# Mutating a minibinder against a DUF3316 protein

The target is a DUF3316 domain-containing protein from Gammaproteobacteria.

Target sequence: MHNLRPLNFSKKLTCSLNAILLTLTLTIVNQAVADETTIVTIPTMNDARVFAEFKDKMPAVVNYFTKSTEEDVIGFYQKEYGQALNQERKRGRLTLNFSQEKHDIRVVISQQNHLRQVDVIIENSTSK

The binder has 64 residues, arranged as an N-terminal loop and two helices.

Starting binder: MSNNVDFGFSAEERKLFDEMKAEGNRMLKELGESSSEEDRKQKLDEFLEYRRKFNRLLKALEEQ

Backbone model:
Amino acid sequence: MHNLRPLNFSKKLTCSLNAILLTLTLTIVNQAVADETTIVTIPTMNDARVFAEFKDKMPAVVNYFTKSTEEDVIGFYQKEYGQALNQERKRGRLTLNFSQEKHDIRVVISQQNHLRQVDVIIENSTSK
Amino acid sequence: MSNNVDFGFSAEERKLFDEMKAEGNRMLKELGESSSEEDRKQKLDEFLEYRRKFNRLLKALEEQ
């Protein structure tokens, strides 16, 4: 019986299954990363150009650029997280601190000529 | 409609952004691979320092 079927047919089918599986895996990962694997949601300005982000574990971070003014960025995050607990300016960087139930949120706004670079960092409040 | 607004970066600015974005994301992947929250906080500080370097380089390009 082993001589009646060409092995090439079976091998070709196996290669096709592997290729299909890899394609399906990529599709699933893209959908999951986009919506369902994020531990936290970090909102950004409408015109944000994301430089880097990591939201799978704490601390979570998003860094992005925006044309919005420092004042607009402050107002945006105060709408999202409530009144800032404090604001501190250090070497031209403005840091806003917020608290939500289980999270501490830090927003760092750095000046550039016509852009702001914004870091949003979320940490567990009870990490001690 | 969320975060795809283009800033009109010059070709040089876009190249710098893309190159440093790749490195920044690599640094954050290393952060995510650490099982120690203290080590992740340390790596976050390293990323934020790298981000400040990027800020200075981009300013230099804009001022040329």
């Amino acid at each position: 019986m082993h001589n009646l079927r060409p092995l090439n047919f079976s091998k070709k089918l196996t290669c096709s299954l592997n290729a299909i599986l890899l394609t399906l895996t990529l599709t699933i990962v893209n959908q999951a990363v986009a919506d369902e694997t994020t531990i936290v949601t970090i909102p950004t300005m409408n015109d944000a150009r994301v430089f880097a982000e990591f939201k799978d574990k704490m601390p979570a971070v998003v860094n992005y650029f925006t044309k919005s003014t420092e004042e607009d960025v402050i107002g945006f995050y105060q709408k999202e997280y409530g009144q800032a607990l404090n604001q501190e300016r250090k070497r031209g960087r403005l840091t806003l601190n917020f608290s939500q139930e289980k999270h501490d949120i830090r927003v760092v706004i750095s000046q550039q000529n016509h852009l702001r670079q914004v870091d949003v960092i979320i940490e567990n409040s009870t990490s001690k | 409609m969320s975060n795809n607004v283009d800033f009109g970066f010059s070709a040089e600015e876009r190249k710098l952004f893309d190159e440093m974005k790749a490195e920044g994301n690599r640094m954050l992947k290393e952060l995510g691979e650490s099982s120690s929250e203290e080590d992740r906080k340390q790596k976050l500080d390293e990323f934020l320092e790298y981000r400040r370097k990027f800020n200075r380089l981009l300013k230099a390009l804009e001022e040329q």

The site spans the target's strands and adjoining loops. The strands present aromatic side chains (F51, F54, F65) among polar and charged ones (R49, N63, Q117, D119), while the loops contribute K57 to P59 and Q112 to L115. All structures and effects described here are predicted by computation, and none has been tested experimentally.

## F to Y at position 9, F to H at position 54

Binder F9 rests on target L115, and binder F54 on target F51 and F65. After both mutations, the binder is predicted to bind more loosely than the start, which is retained. Y9 only grazes target F65 and N113, while H54 keeps F51 but loses F65. Added polarity may suit these hydrophobic contacts poorly, though either mutation could be responsible.

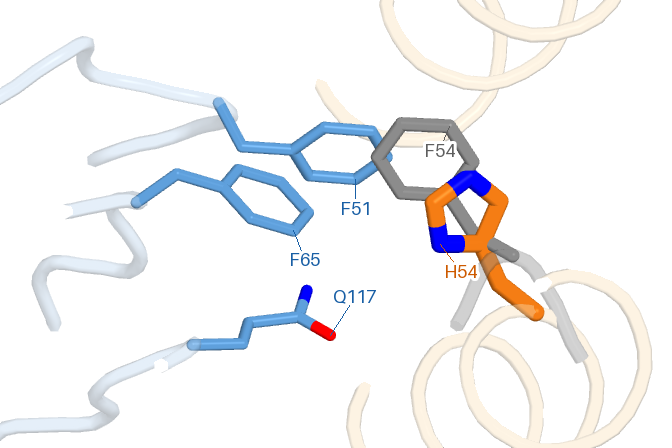
F to H at position 54, with the old side chain gray, the new one orange, and target F51, F65 and Q117 blue. Each close-up shows one of several predicted models, with close polar atoms joined by dashes; the discussion ignores those that don't recur across predictions.

## F to W at position 17

F17, in the binder's first helix, lies against target R49, F51 and F65. Tryptophan here yields a binder predicted to be about equivalent to the start, so it is not adopted. W17 meets the same partners, suggesting room for a larger ring but little reward for one.

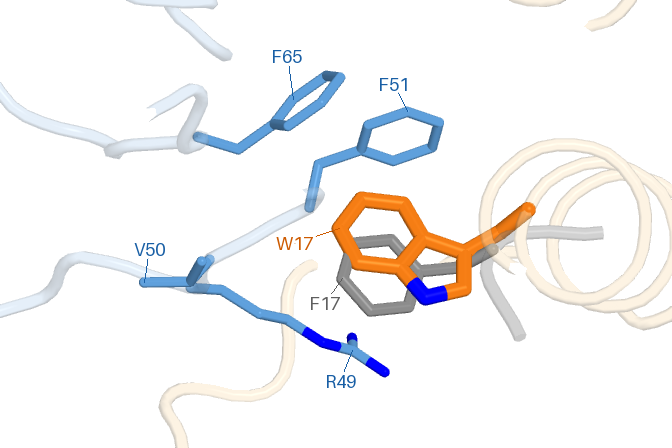
F to W at position 17, beside target R49, F51 and F65.

## M to W at position 20, L to Y at position 28

In the first helix, binder M20 touches target F51, and L28 nestles against target A52, E53, F54 and V61. With both enlarged, predicted affinity falls sharply, and the pair is dropped. No reliable bound arrangement emerges, so crowding is plausible but cannot be traced to particular contacts.

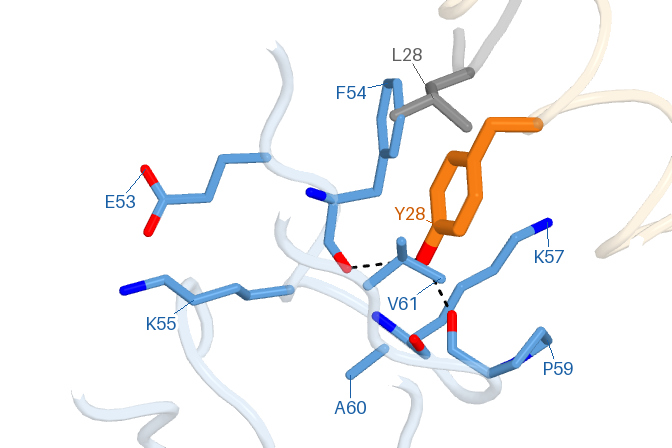
L to Y at position 28, near target E53, F54 and V61.

## F to E at position 7, N to S at position 25

The binder's loop residue F7 sits among target R49, F65, T66, K67 and L115, while N25 in the first helix touches target A52. After these mutations, the binder is expected to bind far more loosely, and neither is kept. E7 finds no lasting partner, and S25 merely brushes target F51 and A52. Replacing a well-packed ring with a charge probably hurts, although the serine may contribute.

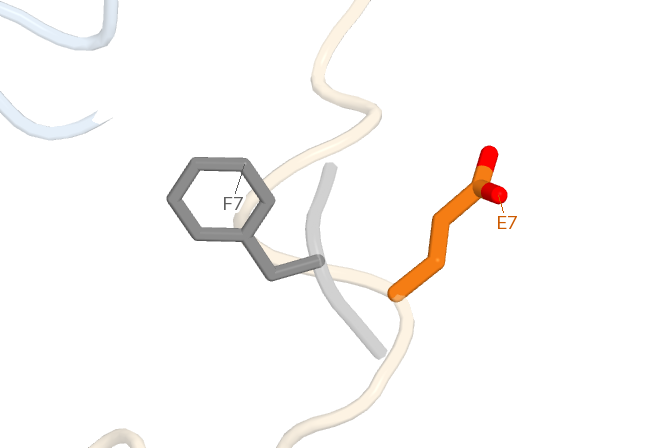
F to E at position 7, with the old binder overlaid on the new pose and no target residue near enough to draw.

## F to Y at position 47

F47, in the binder's second helix, contacts target F51, A52 and N63. Tyrosine yields a binder predicted to be much looser, so phenylalanine stays. The mutant cannot be placed on the target with confidence. Since only a hydroxyl is added, the ring's tip may lack space or a hydrogen-bond partner.

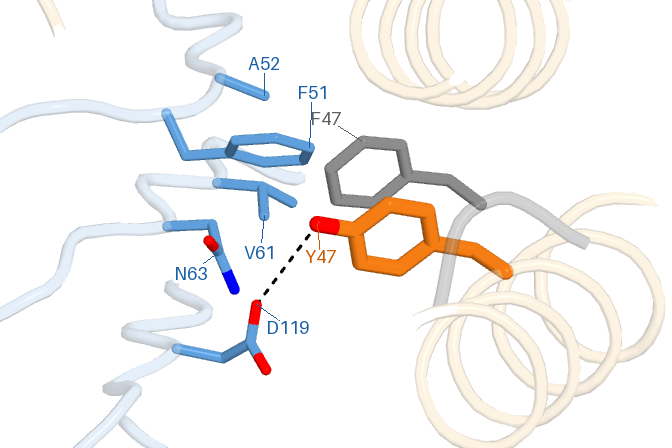
F to Y at position 47, near target F51, A52 and N63.

## F to L at position 7, K to S at position 21

Binder F7 occupies the patch around target F65 and L115, and K21 in the first helix leans on target F51. With these mutations, predicted affinity rises, making this the best design so far. L7 keeps the ring's partners except target T66, and its backbone hydrogen-bonds to target H114. S21 still touches target F51 and now hydrogen-bonds to its backbone, as binder N25 does to that of target E53. A short polar side chain may help the helix settle against the strand, but this mutant alone cannot divide the credit.

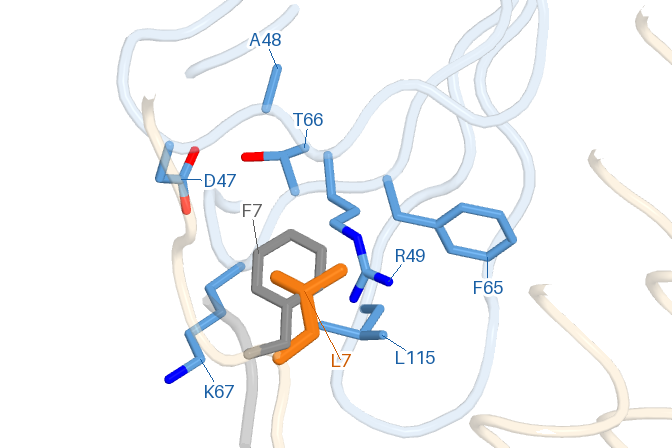
F to L at position 7, among target R49, F65, K67 and L115.

## R to A at position 51

R51, in the binder's second helix, hydrogen-bonds to target S110 and Q117 and forms a salt bridge with D119. After truncation to alanine, the binder is predicted to bind tighter, and the mutation is carried forward. The A51 backbone hydrogen-bonds to target Q117, binder K41 gains a salt bridge with target E123, and binder L48 and Y50 reach target D119 and F51, respectively, although binder L58 loses target F65. Accommodating arginine and stripping away its water may cost more than its bonds repay.

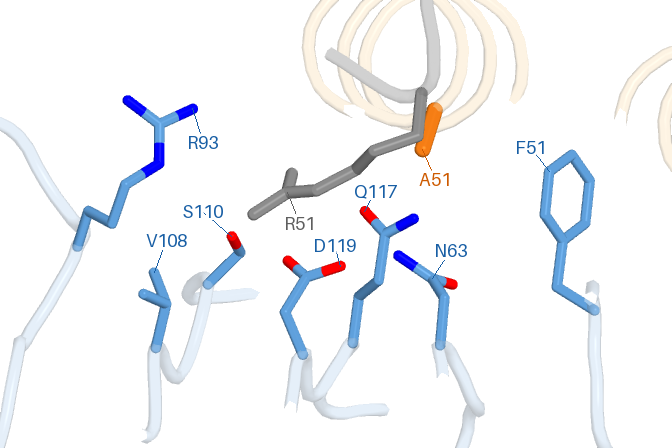
R to A at position 51, near target S110, Q117 and D119.

## G to P at position 32, F to V at position 54

Binder G32, in the first helix, makes a backbone hydrogen bond to target K57, and binder F54 spans target F51 and F65. Together, the mutations yield a binder predicted to be far looser, and both are discarded. P32 presses on target F54 and K57 without that bond, while V54 loses target F65. Proline may distort the helix and valine may be too short, but their effects are not separated.

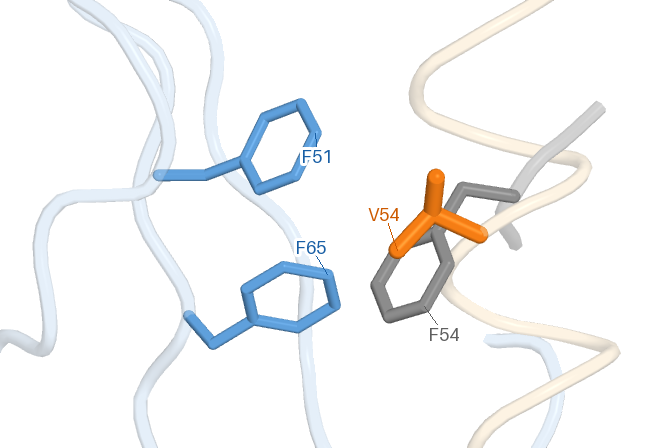
F to V at position 54, beside target F51 and F65.

## G to W at position 24

G24, in the binder's first helix, is only just in contact with target A52. When it becomes tryptophan, computed affinity falls steeply, so glycine stays. W24 reaches target F51, A52 and N63, but binder L28 loses target A52 and E53, and binder L31 loses target F54. The bulky ring probably wedges the helix away from the strand.

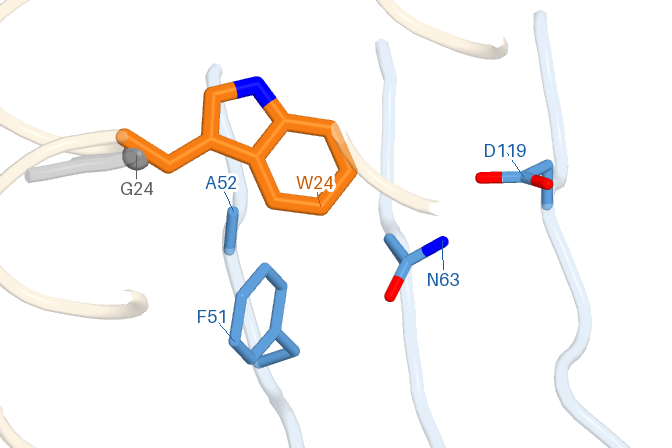
G to W at position 24, near target F51, A52 and N63.

## N to D at position 4, F to V at position 17

The binder's loop residue N4 has no stable partner, whereas F17 covers target R49, F51 and F65. After these mutations, the binder is expected to bind more loosely, and the pair is set aside. D4 remains unengaged, and V17 only skims target R49 and F51. Lost packing at position 17 is the likelier cause, though it is not tested alone.

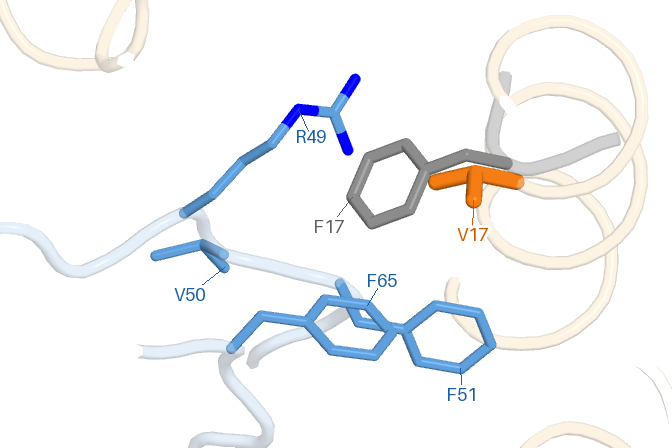
F to V at position 17, beside target R49, F51 and F65.

## L to M at position 31, E to S at position 62

Binder L31 rests on target F54, while E62, late in the second helix, lightly brushes target Q112, N113 and H114. The mutations yield a binder predicted to be tighter, which becomes the best design so far. M31 keeps target F54, S62 hydrogen-bonds to target N113, and binder L58 regains target F65. Serine may fit this loop better than glutamate, although methionine could also help.

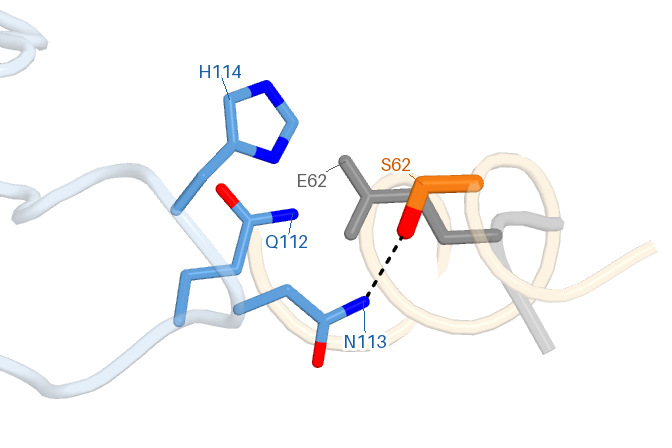
E to S at position 62, beside target Q112, N113 and H114.

## G to L at position 24

Binder G24 has only a glancing contact with target A52. With leucine in its place, modelled affinity drops sharply, and the mutation is rejected. L24 scarcely engages target A52 and N63. Meanwhile, binder F47 and Y50 lose target F51, and binder A51 loses its bond to target Q117. As with tryptophan, bulk here seems to disturb the surrounding fit.

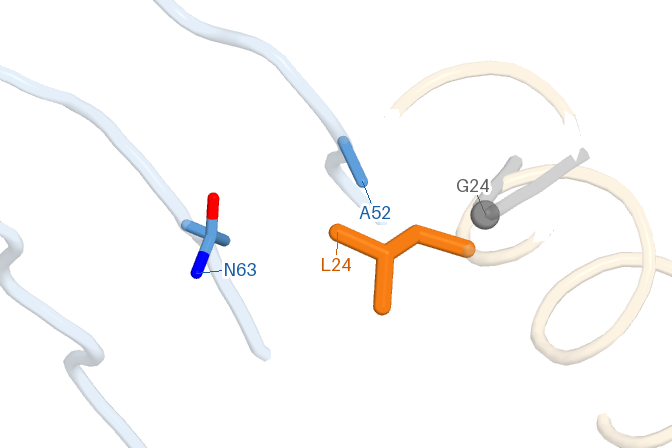
G to L at position 24, near target A52 and N63.

## L to F at position 7

Binder L7 lies against target R49, F65, K67 and L115. After phenylalanine is restored, the binder is predicted to bind about as before, so leucine remains. F7 keeps these partners and adds target T66 and a backbone hydrogen bond to H114. Either hydrophobic side chain appears adequate, hinting that binder S21 drives the earlier joint gain, though other positions have since changed.

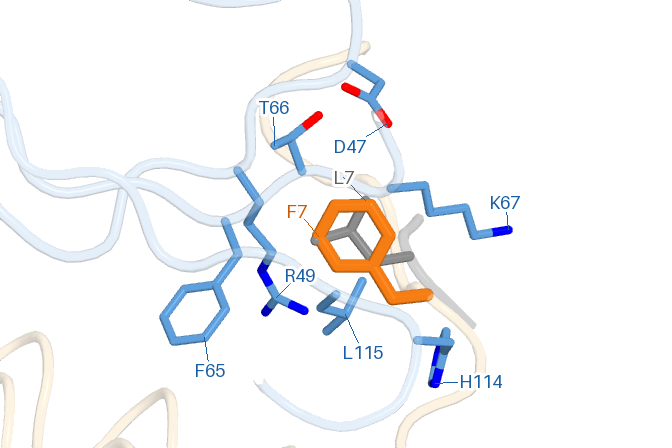
L to F at position 7, among target R49, F65, T66 and L115.

## V to W at position 5, F to I at position 54

The binder's loop residue V5 touches target D47, and binder F54 meets target F51 and F65. These mutations yield a binder expected to be looser, and neither is kept. W5 shifts to target R49, while I54 retains both aromatic partners. The contacts do not clearly explain the loss.

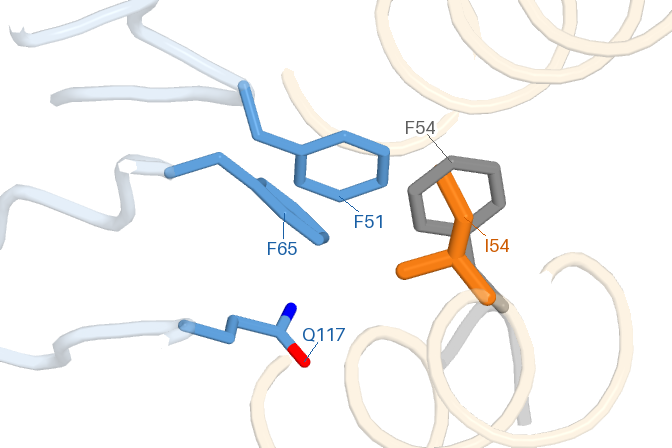
F to I at position 54, near target F51, F65 and Q117, with the old binder overlaid on the new pose.

## L to K at position 7, F to M at position 17

Binder L7 and F17 share target R49 and F65, and F17 also reaches target F51. With both replaced, predicted affinity falls far below that of the best design so far, which stands. K7 makes no persistent contact, and M17 holds only target R49. A new salt bridge from binder D6 to R49 apparently cannot offset the lost hydrophobic packing.

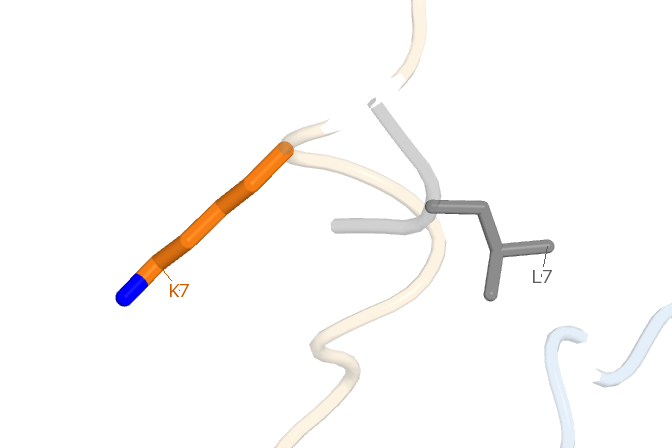
L to K at position 7, with the old binder overlaid on the new pose and no target residue near enough to draw.

## G to A at position 24, F to L at position 54

Binder G24 grazes target A52, and binder F54 lies across target F51 and F65. After both mutations, the binder is expected to bind about as before, so they are not adopted. A24 touches target F51, and L54 keeps both aromatic partners. A methyl group seems to fit at position 24, and leucine seems able to replace the ring, although opposing effects could cancel.

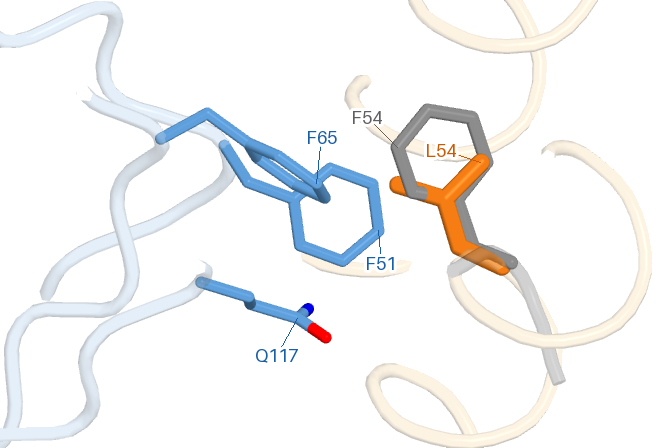
F to L at position 54, beside target F51, F65 and Q117.

## The resulting design

The best design overall carries F to L at position 7, K to S at position 21, L to M at position 31, R to A at position 51 and E to S at position 62. It is predicted to bind far better than the start, with a confidently modelled interface.

Final binder: MSNNVDLGFSAEERKLFDEMSAEGNRMLKEMGESSSEEDRKQKLDEFLEYARKFNRLLKALSEQ

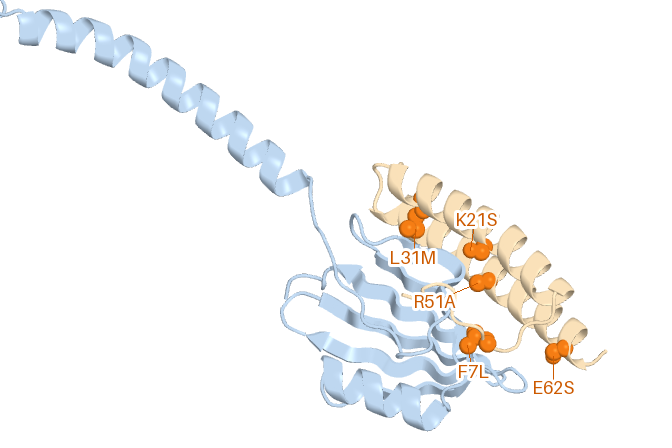
The final complex, with the target pale blue, the binder pale orange and side chains that differ from the start as orange spheres.

## What this target wants from a binder

The predictions favor hydrophobic cover over target F51, F65 and L115. On the binder, that means leucine or phenylalanine at position 7, a large aromatic at 17 and phenylalanine at 47. Position 54 suits phenylalanine and perhaps leucine, while histidine, valine and isoleucine appear only in poorer double mutants. Binder L28 and M31 extend the packing to target F54.

They also favor small residues where the helices approach the target: glycine or possibly alanine at binder position 24, and alanine over a salt-bridging arginine at 51. Serines at 21 and 62, each introduced alongside another mutation, hydrogen-bond to the target's F51 backbone and to its N113, respectively.

The clearest things to avoid in the binder are bulk at position 24 and tyrosine at 47. Paired mutations also argue, less directly, against a charge at 7, valine or methionine at 17, large aromatics at 20 and 28, and proline at 32.